The target is a bacterial coiled coil domain-containing protein.

Target sequence: MGPKENMGLKEAYLANREAELKEWDAKILQLEAKAEQAQAQVKIHYYEQLESLRAKQTSVREKLHELKQNSGAAWETLKIGLENAWHDLKGGLTSAAAKFK

Starting minibinder sequence: SETAAELARRFFRRYGLLDGDGDDGDEDDREVARLAIEIMERLERGEISIDQAVNLLFRAQRGFFRRNRDNPRKRRRVRKAARDLMLEYLRRNQ

Backbone model:
């Protein structure tokens, strides 16, 4: 496998993660719409969960940007960190989607 | 007894976001505090519901967060002030 194919695999990975992140942006917006319709006490809890999700989203975006700027062994180490942050965000989104009606 | 606007002043002052001595350090702090006070005045006058007040307060908070991305300590203070204000108001009125 030549250098161009290796570059293509990393670029495909990053493009897939960016597309998934856009889908999750849309999901967070849907959750915000649900929070706006909830009663006041529930709404406060939903907004707290949304702020936690946005913080995780920012962390994922920062790690994704850092991954784009690196190669070699640094890239592999940073990828592990991104995947851990990704799992955390995905878990939070799944939990919020189950709770927000 | 303490009005809803006085409650808002107390919580925002508690977290260092409102000062009555004319400190001009940060316009964003004064603006978010002024918005919170105005929201609570409208709530007390019956112009908006509790649900609307919570929505407006959290929209003001998000606006503040966008303008203060590089200051996590200030963001935390506003989050706590807004949260404590609305929870205390709900506790008193339930």
């Amino acid at each position: 496998m030549g250098p161009k194919e290796n570059m293509g695999l990393k670029e495909a990975y990053l493009a897939n993660r960016e597309a998934e992140l856009k889908e999750w942006d849309a999901k967070i917006l849907q959750l915000e719409a649900k929070a706006e319709q909830a009663q006041a006490q529930v709404k406060i809890h939903y907004y707290e969960q949304l702020e936690s999700l946005r913080a995780k989203q920012t962390s994922v975006r920062e790690k994704l940007h850092e991954l784009k700027q690196n190669s070699g062994a640094a890239w592999e180490t940073l990828k592990i960190g991104l995947e851990n942050a990704w799992h955390d965000l995905k878990g939070g989104l799944t939990s919020a989607a189950a709770k927000f009606k | 007894s303490e009005t809803a606007a006085e409650l808002a002043r107390r919580f925002f002052r508690r977290y260092g976001l409102l000062d009555g001595d004319g400190d001009d350090g940060d316009e964003d702090d004064r603006e978010v505090a002024r918005l919170a006070i105005e929201i609570m005045e409208r709530l007390e006058r019956g112009e908006i519901s509790i649900d609307q007040a919570v929505n407006l307060l959290f929209r003001a908070q998000r606006g503040f967060f966008r303008r203060n991305r590089d200051n996590p300590r200030k963001r935390r203070r506003v989050r706590k002030a807004a949260r404590d204000l609305m929870l205390e108001y709900l506790r008193r009125n339930q």

All structures and outcomes here are computed predictions, not measurements, and real binding may differ.

## Candidate 1

Does the binder gain or lose predicted affinity with Val54→Tyr and Arg83→Asn?

It loses a great deal, so the starting design remains the parent sequence. Val54 sits against the target's Ala40, Lys43 and Tyr47, and Arg83 forms a salt bridge with target Glu48. The candidate cannot be placed reliably; tyrosine may crowd the first site, while asparagine lacks the charge for the second.

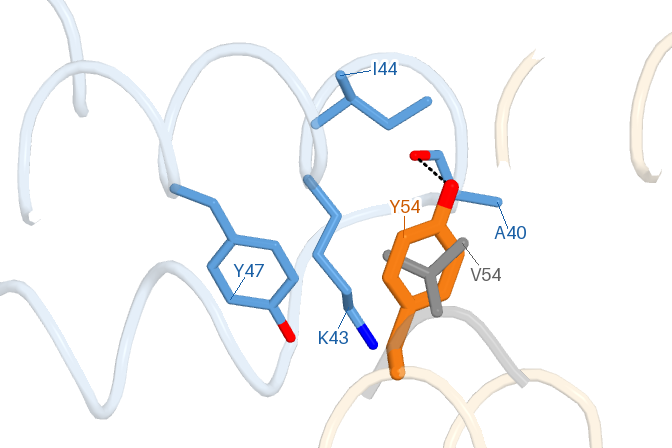
Val54→Tyr, with the old side chain gray, the new one orange, and target Ala40, Lys43, Ile44 and Tyr47 blue. These views use one predicted model apiece and draw its polar contacts as dashes; the text follows the consensus of the predictions, so the two can differ.

## Candidate 2

If the parent sequence acquires Asp51→Glu and Asn55→Ala, which way does predicted binding move?

Probably nowhere, and neither is kept. Glu51 preserves aspartate's hydrogen bond to the target's Ala40 backbone and adds packing. Ala55 gives up hydrogen bonds to target Glu36, Lys43 and Tyr47, so these seem either dispensable or offset by gains elsewhere.

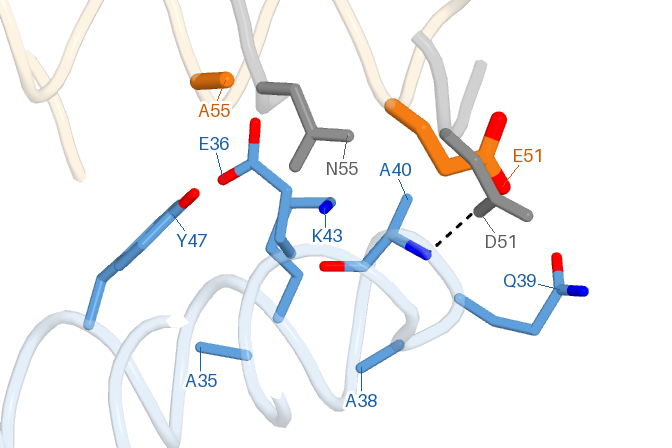
Asp51→Glu and Asn55→Ala beside target Glu36, Ala40, Lys43 and Tyr47.

## Candidate 3

With Ile50→Val and Asn55→Tyr, is modelled binding tightened or loosened?

Greatly loosened, and both are dropped. No dependable complex emerges. Valine may fall short of target Ala40, which Ile50 touches, and tyrosine may be too large for Asn55's polar niche.

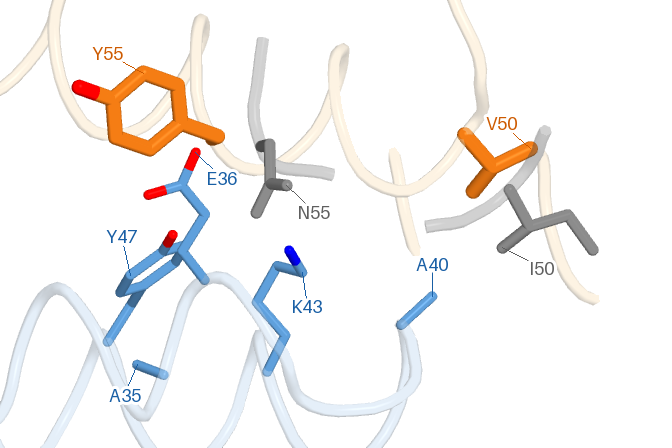
Asn55→Tyr and Ile50→Val near target Glu36, Ala40, Lys43 and Tyr47.

## Candidate 4

Would one anticipate weaker binding with Asp51→Asn and Arg59→Tyr?

Yes, weaker binding is predicted, and the parent sequence stays. The new contacts are uncertain, but tyrosine cannot replace Arg59's salt bridge to target Glu36, whereas asparagine could in principle still bond to the target backbone.

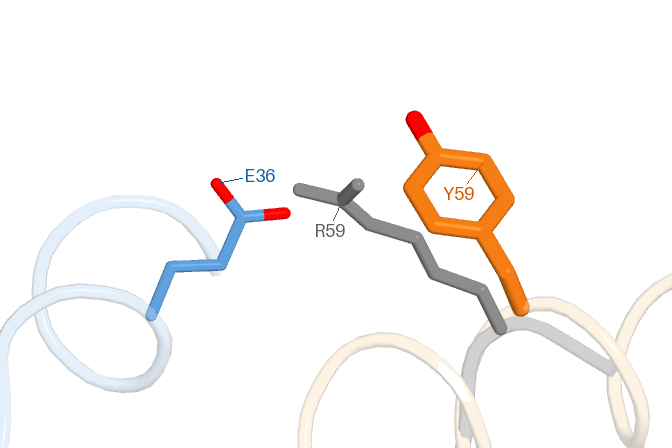
Arg59→Tyr laid onto the parent's pose beside target Glu36.

## Candidate 5

Is the pair Phe58→Tyr and Phe65→Ser predicted to be beneficial, detrimental or neutral?

Beneficial, and both enter the parent sequence. Phe58, on the binder's third helix, lies against target Ile44 and Tyr47. Tyr58 keeps the Tyr47 contact, meets target Glu51 and hydrogen-bonds to target Glu32 and Arg54. Ser65 lets go of Glu51, which the binder's Gln61 and Arg79 now reach. A hydroxyl plausibly suits this charged patch, though either mutation could contribute.

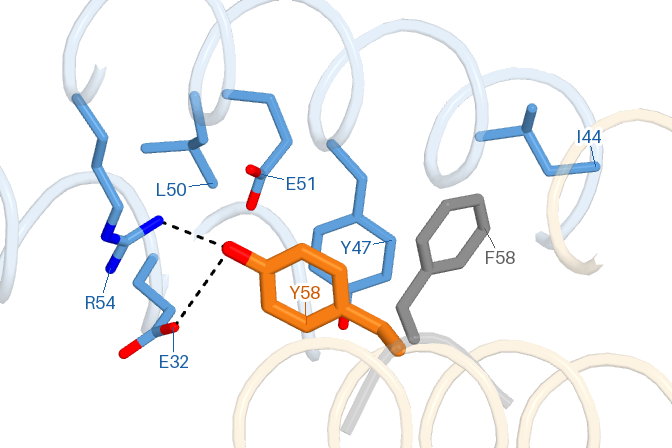
Phe58→Tyr among target Glu32, Tyr47, Glu51 and Arg54.

## Candidate 6

Do Arg62→Tyr and Arg83→Lys reduce the binder's predicted hold on the target?

Yes, sharply, and neither is kept. Tyr62 still rests against target Arg54, and Lys83 retains the salt bridge to target Glu48. The contacts do not explain the loss.

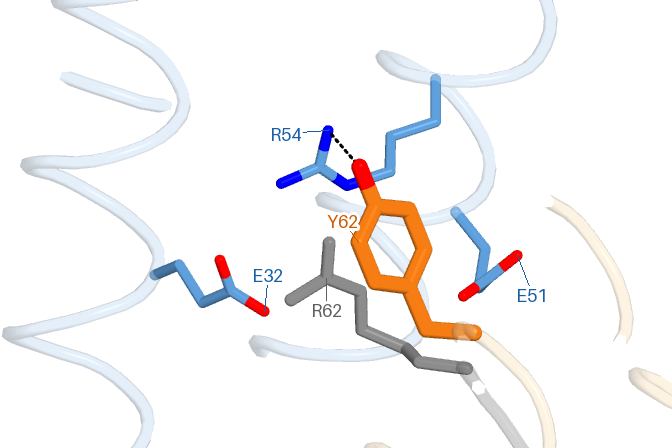
Arg62→Tyr near target Glu32, Glu51 and Arg54.

## Candidate 7

Is computed affinity gained or lost with Asn55→Tyr and Arg62→Trp?

Lost, by a wide margin, so the parent sequence stands. Large rings replace Asn55's hydrogen-bonding amide and the flexible arginine beside target Arg54. Crowding is plausible, but the modelled arrangement is too uncertain to confirm it.

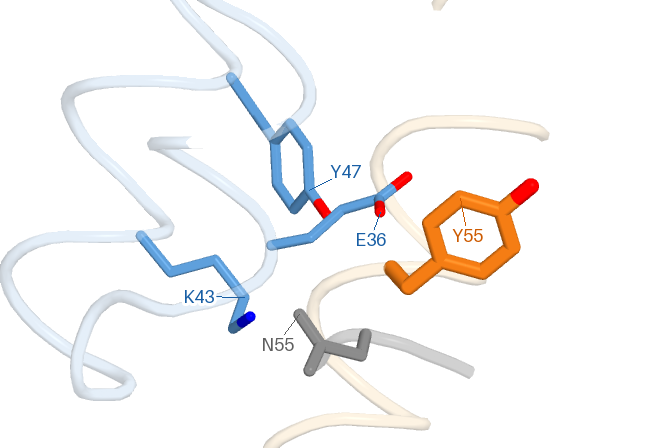
Asn55→Tyr beside target Glu36, Lys43 and Tyr47.

## Candidate 8

Suppose the parent sequence takes on Ile50→Leu and Asp51→Ser: where is binding expected to go?

Far downward, and both are discarded. Both original residues meet target Ala40, and the candidate finds no clear placement. Leucine's different branching may spoil the fit, or serine may be too short for the backbone hydrogen bond.

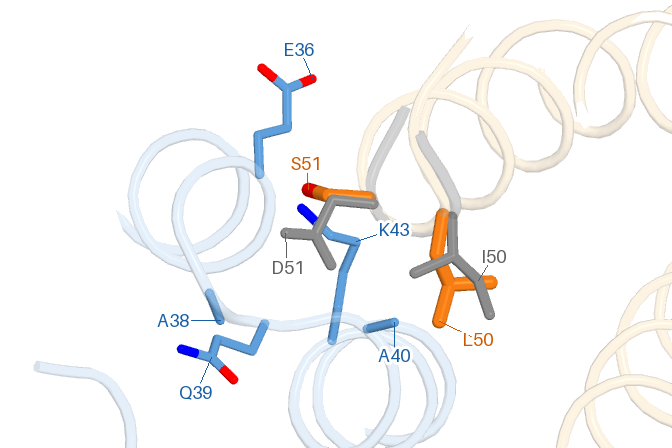
Asp51→Ser and Ile50→Leu laid onto the parent's pose near target Gln39, Ala40 and Lys43.

## Candidate 9

Do Arg62→Gln and Arg79→Gln tighten or loosen binding?

They loosen it in the prediction and are not kept. Gln62 removes a positive charge near target Arg54 and hydrogen-bonds to target Glu32, while Gln79 bonds to the target's Glu48 backbone. However, the binder's Asn55 loses target Glu36, and shedding positive charge may be costly on this glutamate-rich surface.

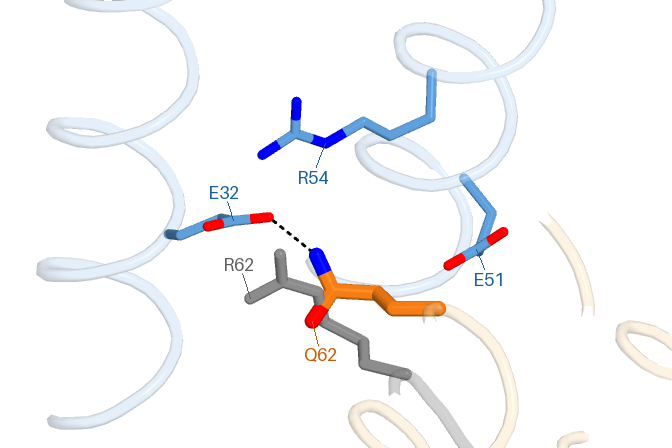
Arg62→Gln near target Glu32, Glu51 and Arg54.

## Candidate 10

Should one expect poorer binding from Met40→Gln and Tyr89→Met?

No, better binding is expected, and both join the parent sequence. These positions, on the binder's second and fourth helices, make no lasting target contact before or after. The binder's Met86 regains target Ile44, while its Gln61 loses a hydrogen bond to target Glu51. The benefit may be indirect; the contacts leave it unexplained.

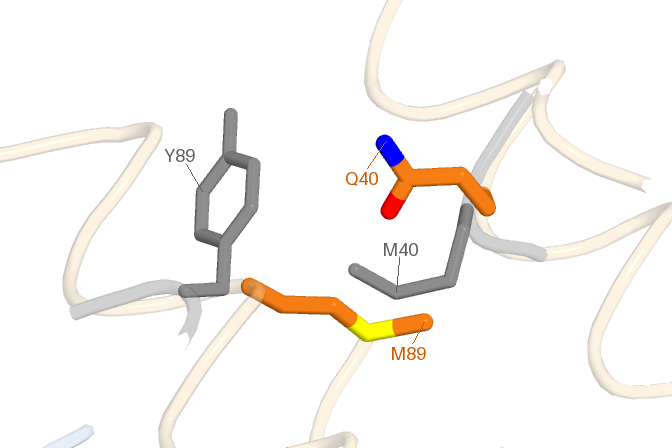
Met40→Gln and Tyr89→Met, with no target residue close enough to draw.

## Candidate 11

Which word fits Tyr58→Gly with Arg59→Phe: beneficial, detrimental or neutral?

Strongly detrimental to predicted binding, so neither stays. Glycine removes the ring lying against target Tyr47 and may destabilize the helix, while phenylalanine cannot form a salt bridge with target Glu36. The binder's position becomes uncertain.

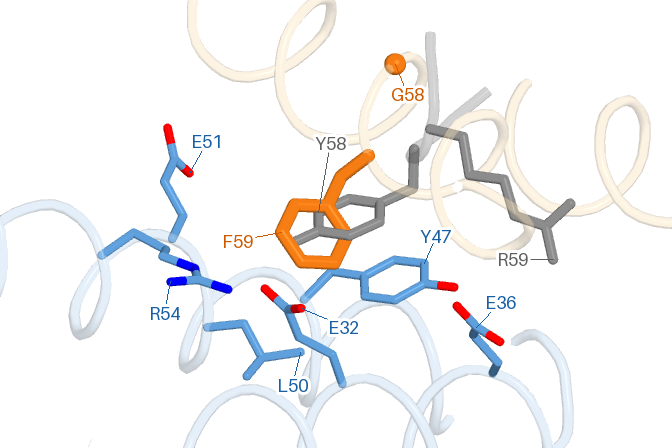
Tyr58→Gly and Arg59→Phe near target Glu32, Glu36, Tyr47, Glu51 and Arg54.

## Candidate 12

Might Arg59→Met and Met86→Leu weaken the modelled grip?

Yes, severely, and both are dropped. There is no trustworthy complex to inspect, but the charge that pairs with target Glu36 is again missing. Branched leucine may also fit target Ile44 less well than flexible Met86.

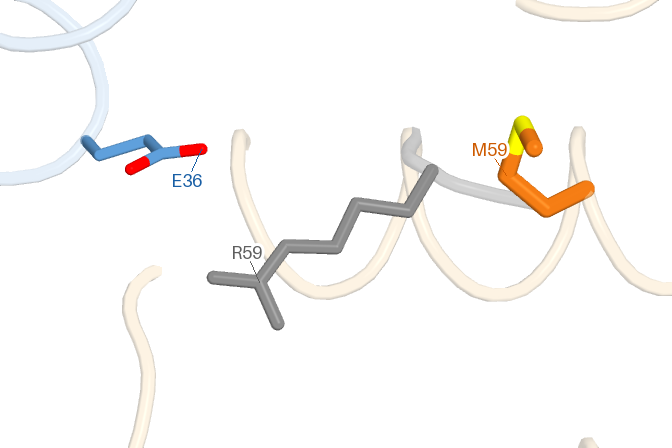
Arg59→Met laid onto the parent's pose beside target Glu36.

## Candidate 13

Does a candidate with Asn55→Asp and Gln61→His gain or lose affinity?

It is predicted to lose heavily, with no settled placement, and is set aside. Aspartate puts a negative charge where Asn55 meets target Glu36, suggesting repulsion. Gln61 only grazes target Glu51, though histidine's effect there cannot be separated out.

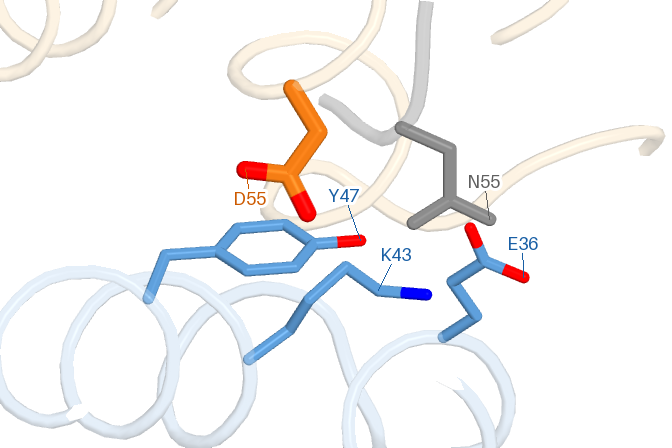
Asn55→Asp laid onto the parent's pose near target Glu36, Lys43 and Tyr47.

## Candidate 14

Were Asn55→Arg and Leu87→Trp added, which way would computed binding move?

It would stay about level, and the parent sequence is retained. Arg55 touches target Glu36 but loses asparagine's hydrogen bonds. Trp87 keeps leucine's contact with target Ile44, spreads onto the neighboring Gln41 and His45, and hydrogen-bonds to target Glu48. Gain and loss may cancel.

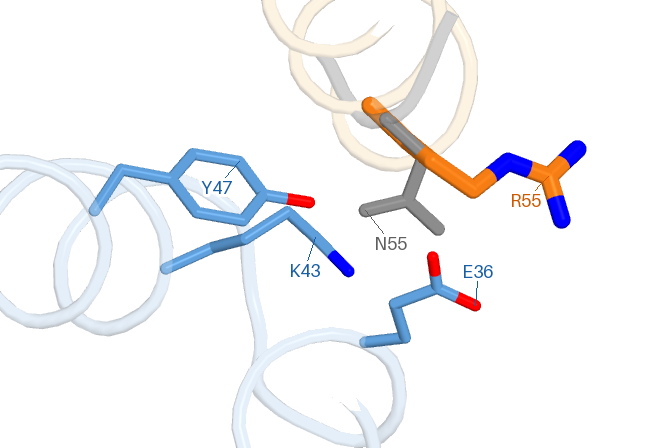
Asn55→Arg beside target Glu36, Lys43 and Tyr47.

## Candidate 15

With Val54→Ile and Leu87→His, is binding tighter or looser?

Tighter, by the look of the prediction, and both are carried forward. Ile54 keeps valine's contacts with target Lys43, Ile44 and Tyr47 and also reaches Ala40. His87 rests on target Ile44 as leucine does. Isoleucine's extra carbon may fill the site better, but the mutations are not tested separately.

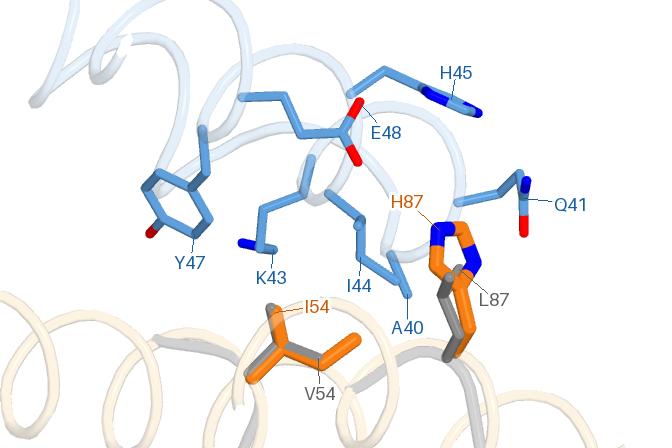
Val54→Ile and Leu87→His against target Ala40, Lys43, Ile44 and Tyr47.

## Candidate 16

Would one anticipate that Arg62→Lys and Leu90→Asn weaken binding?

Yes, much weaker binding is predicted, with no reliable arrangement, and neither is kept. Leu90 covers target Ala40, Gln41 and Ile44, a job polar asparagine probably does poorly. Lysine keeps the charge of Arg62 but may miss the salt bridge it now makes with target Glu51.

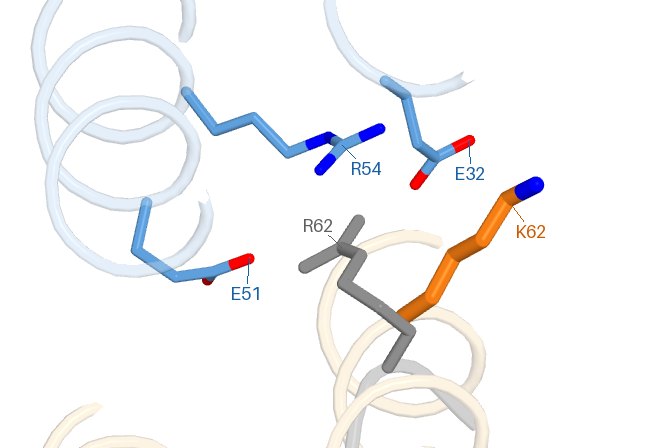
Arg62→Lys laid onto the parent's pose near target Glu32, Glu51 and Arg54.

## Candidate 17

Are Asp19→Gly and Arg76→Glu together beneficial, detrimental or neutral?

Neutral in the prediction, and they are not adopted. Neither the loop position 19 nor the fourth-helix position 76 steadily touches the target, before or after.

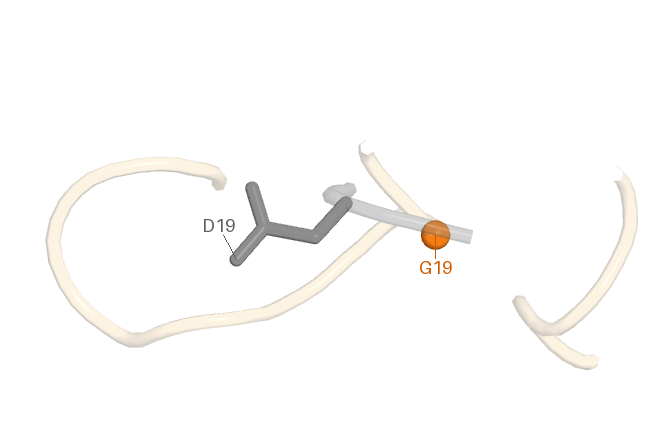
Asp19→Gly, with no target residue near enough to show.

## Candidate 18

Do Leu35→Gln and Arg69→Ala lessen the binder's hold?

No, the predicted hold is about the same, and the parent sequence stays. Neither position, in the second helix and a loop respectively, engages the target. As in the previous candidate, the binder's Gln61 regains its hydrogen bond to target Glu51 without evident benefit.

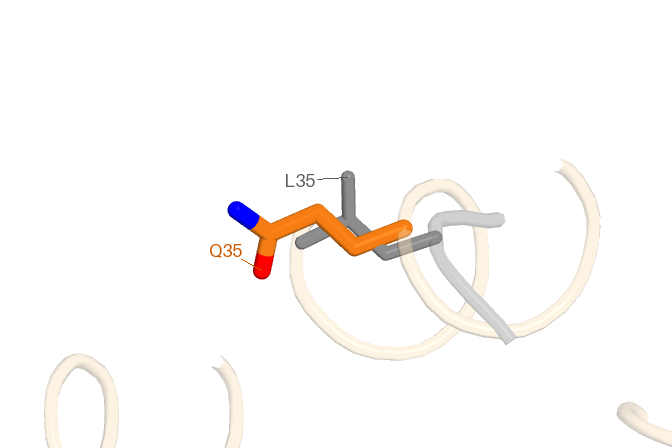
Leu35→Gln, with no target residue within drawing range.

## Candidate 19

Do Ile54→Met and Tyr58→Met bring a gain or a loss of predicted affinity?

A large loss, and both are rejected. The original residues share target Tyr47, and their replacements yield no convincing complex. Flexible methionines may pack less snugly, and Met58 lacks the hydroxyl that bonds to target Glu51 and Arg54.

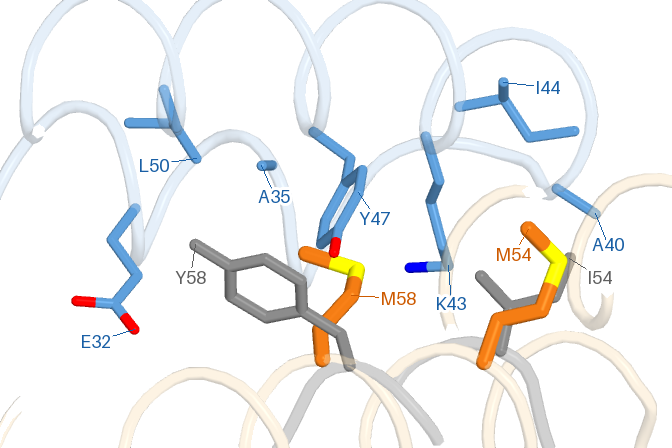
Ile54→Met and Tyr58→Met near target Glu32, Ala40, Lys43, Ile44 and Tyr47.

## What does this target want from a binder?

The best design is candidate 15, predicted to bind far better than the start. It carries Met40→Gln, Val54→Ile, Phe58→Tyr, Phe65→Ser, Leu87→His and Tyr89→Met.

Final sequence: SETAAELARRFFRRYGLLDGDGDDGDEDDREVARLAIEIQERLERGEISIDQAINLLYRAQRGFSRRNRDNPRKRRRVRKAARDLMHEMLRRNQ

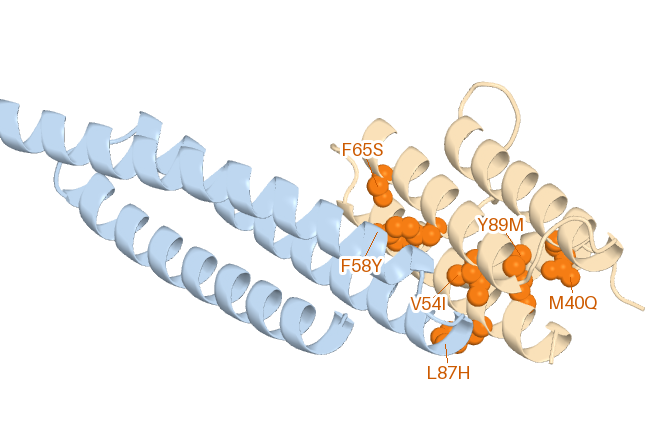
The final complex, with the target pale blue, the binder pale orange and side chains changed from the start as orange spheres.

The binder's third and fourth helices carry the interface. Because mutations come in pairs, preferences at single positions are inferences.

The predictions favor close, mostly nonpolar packing over target Ala40, Ile44 and Tyr47, supplied by the binder's Ile50, Ile54, Met86 and Leu90. Binder position 87 is more permissive, accommodating leucine, histidine or tryptophan. At position 58 they favor tyrosine, whose ring packs while its hydroxyl reaches charged target residues.

Around this core, they favor arginines at binder positions 59, 62 and 83, paired with target Glu36, Glu51 and Glu48 respectively; every candidate replacing one fares worse. Aspartate or glutamate suits binder position 51, and asparagine suits 55, although alanine and arginine appear tolerated there. The predictions argue against tyrosine at 54 or 55, aspartate at 55, removing the ring at 58, and a small polar side chain at 90.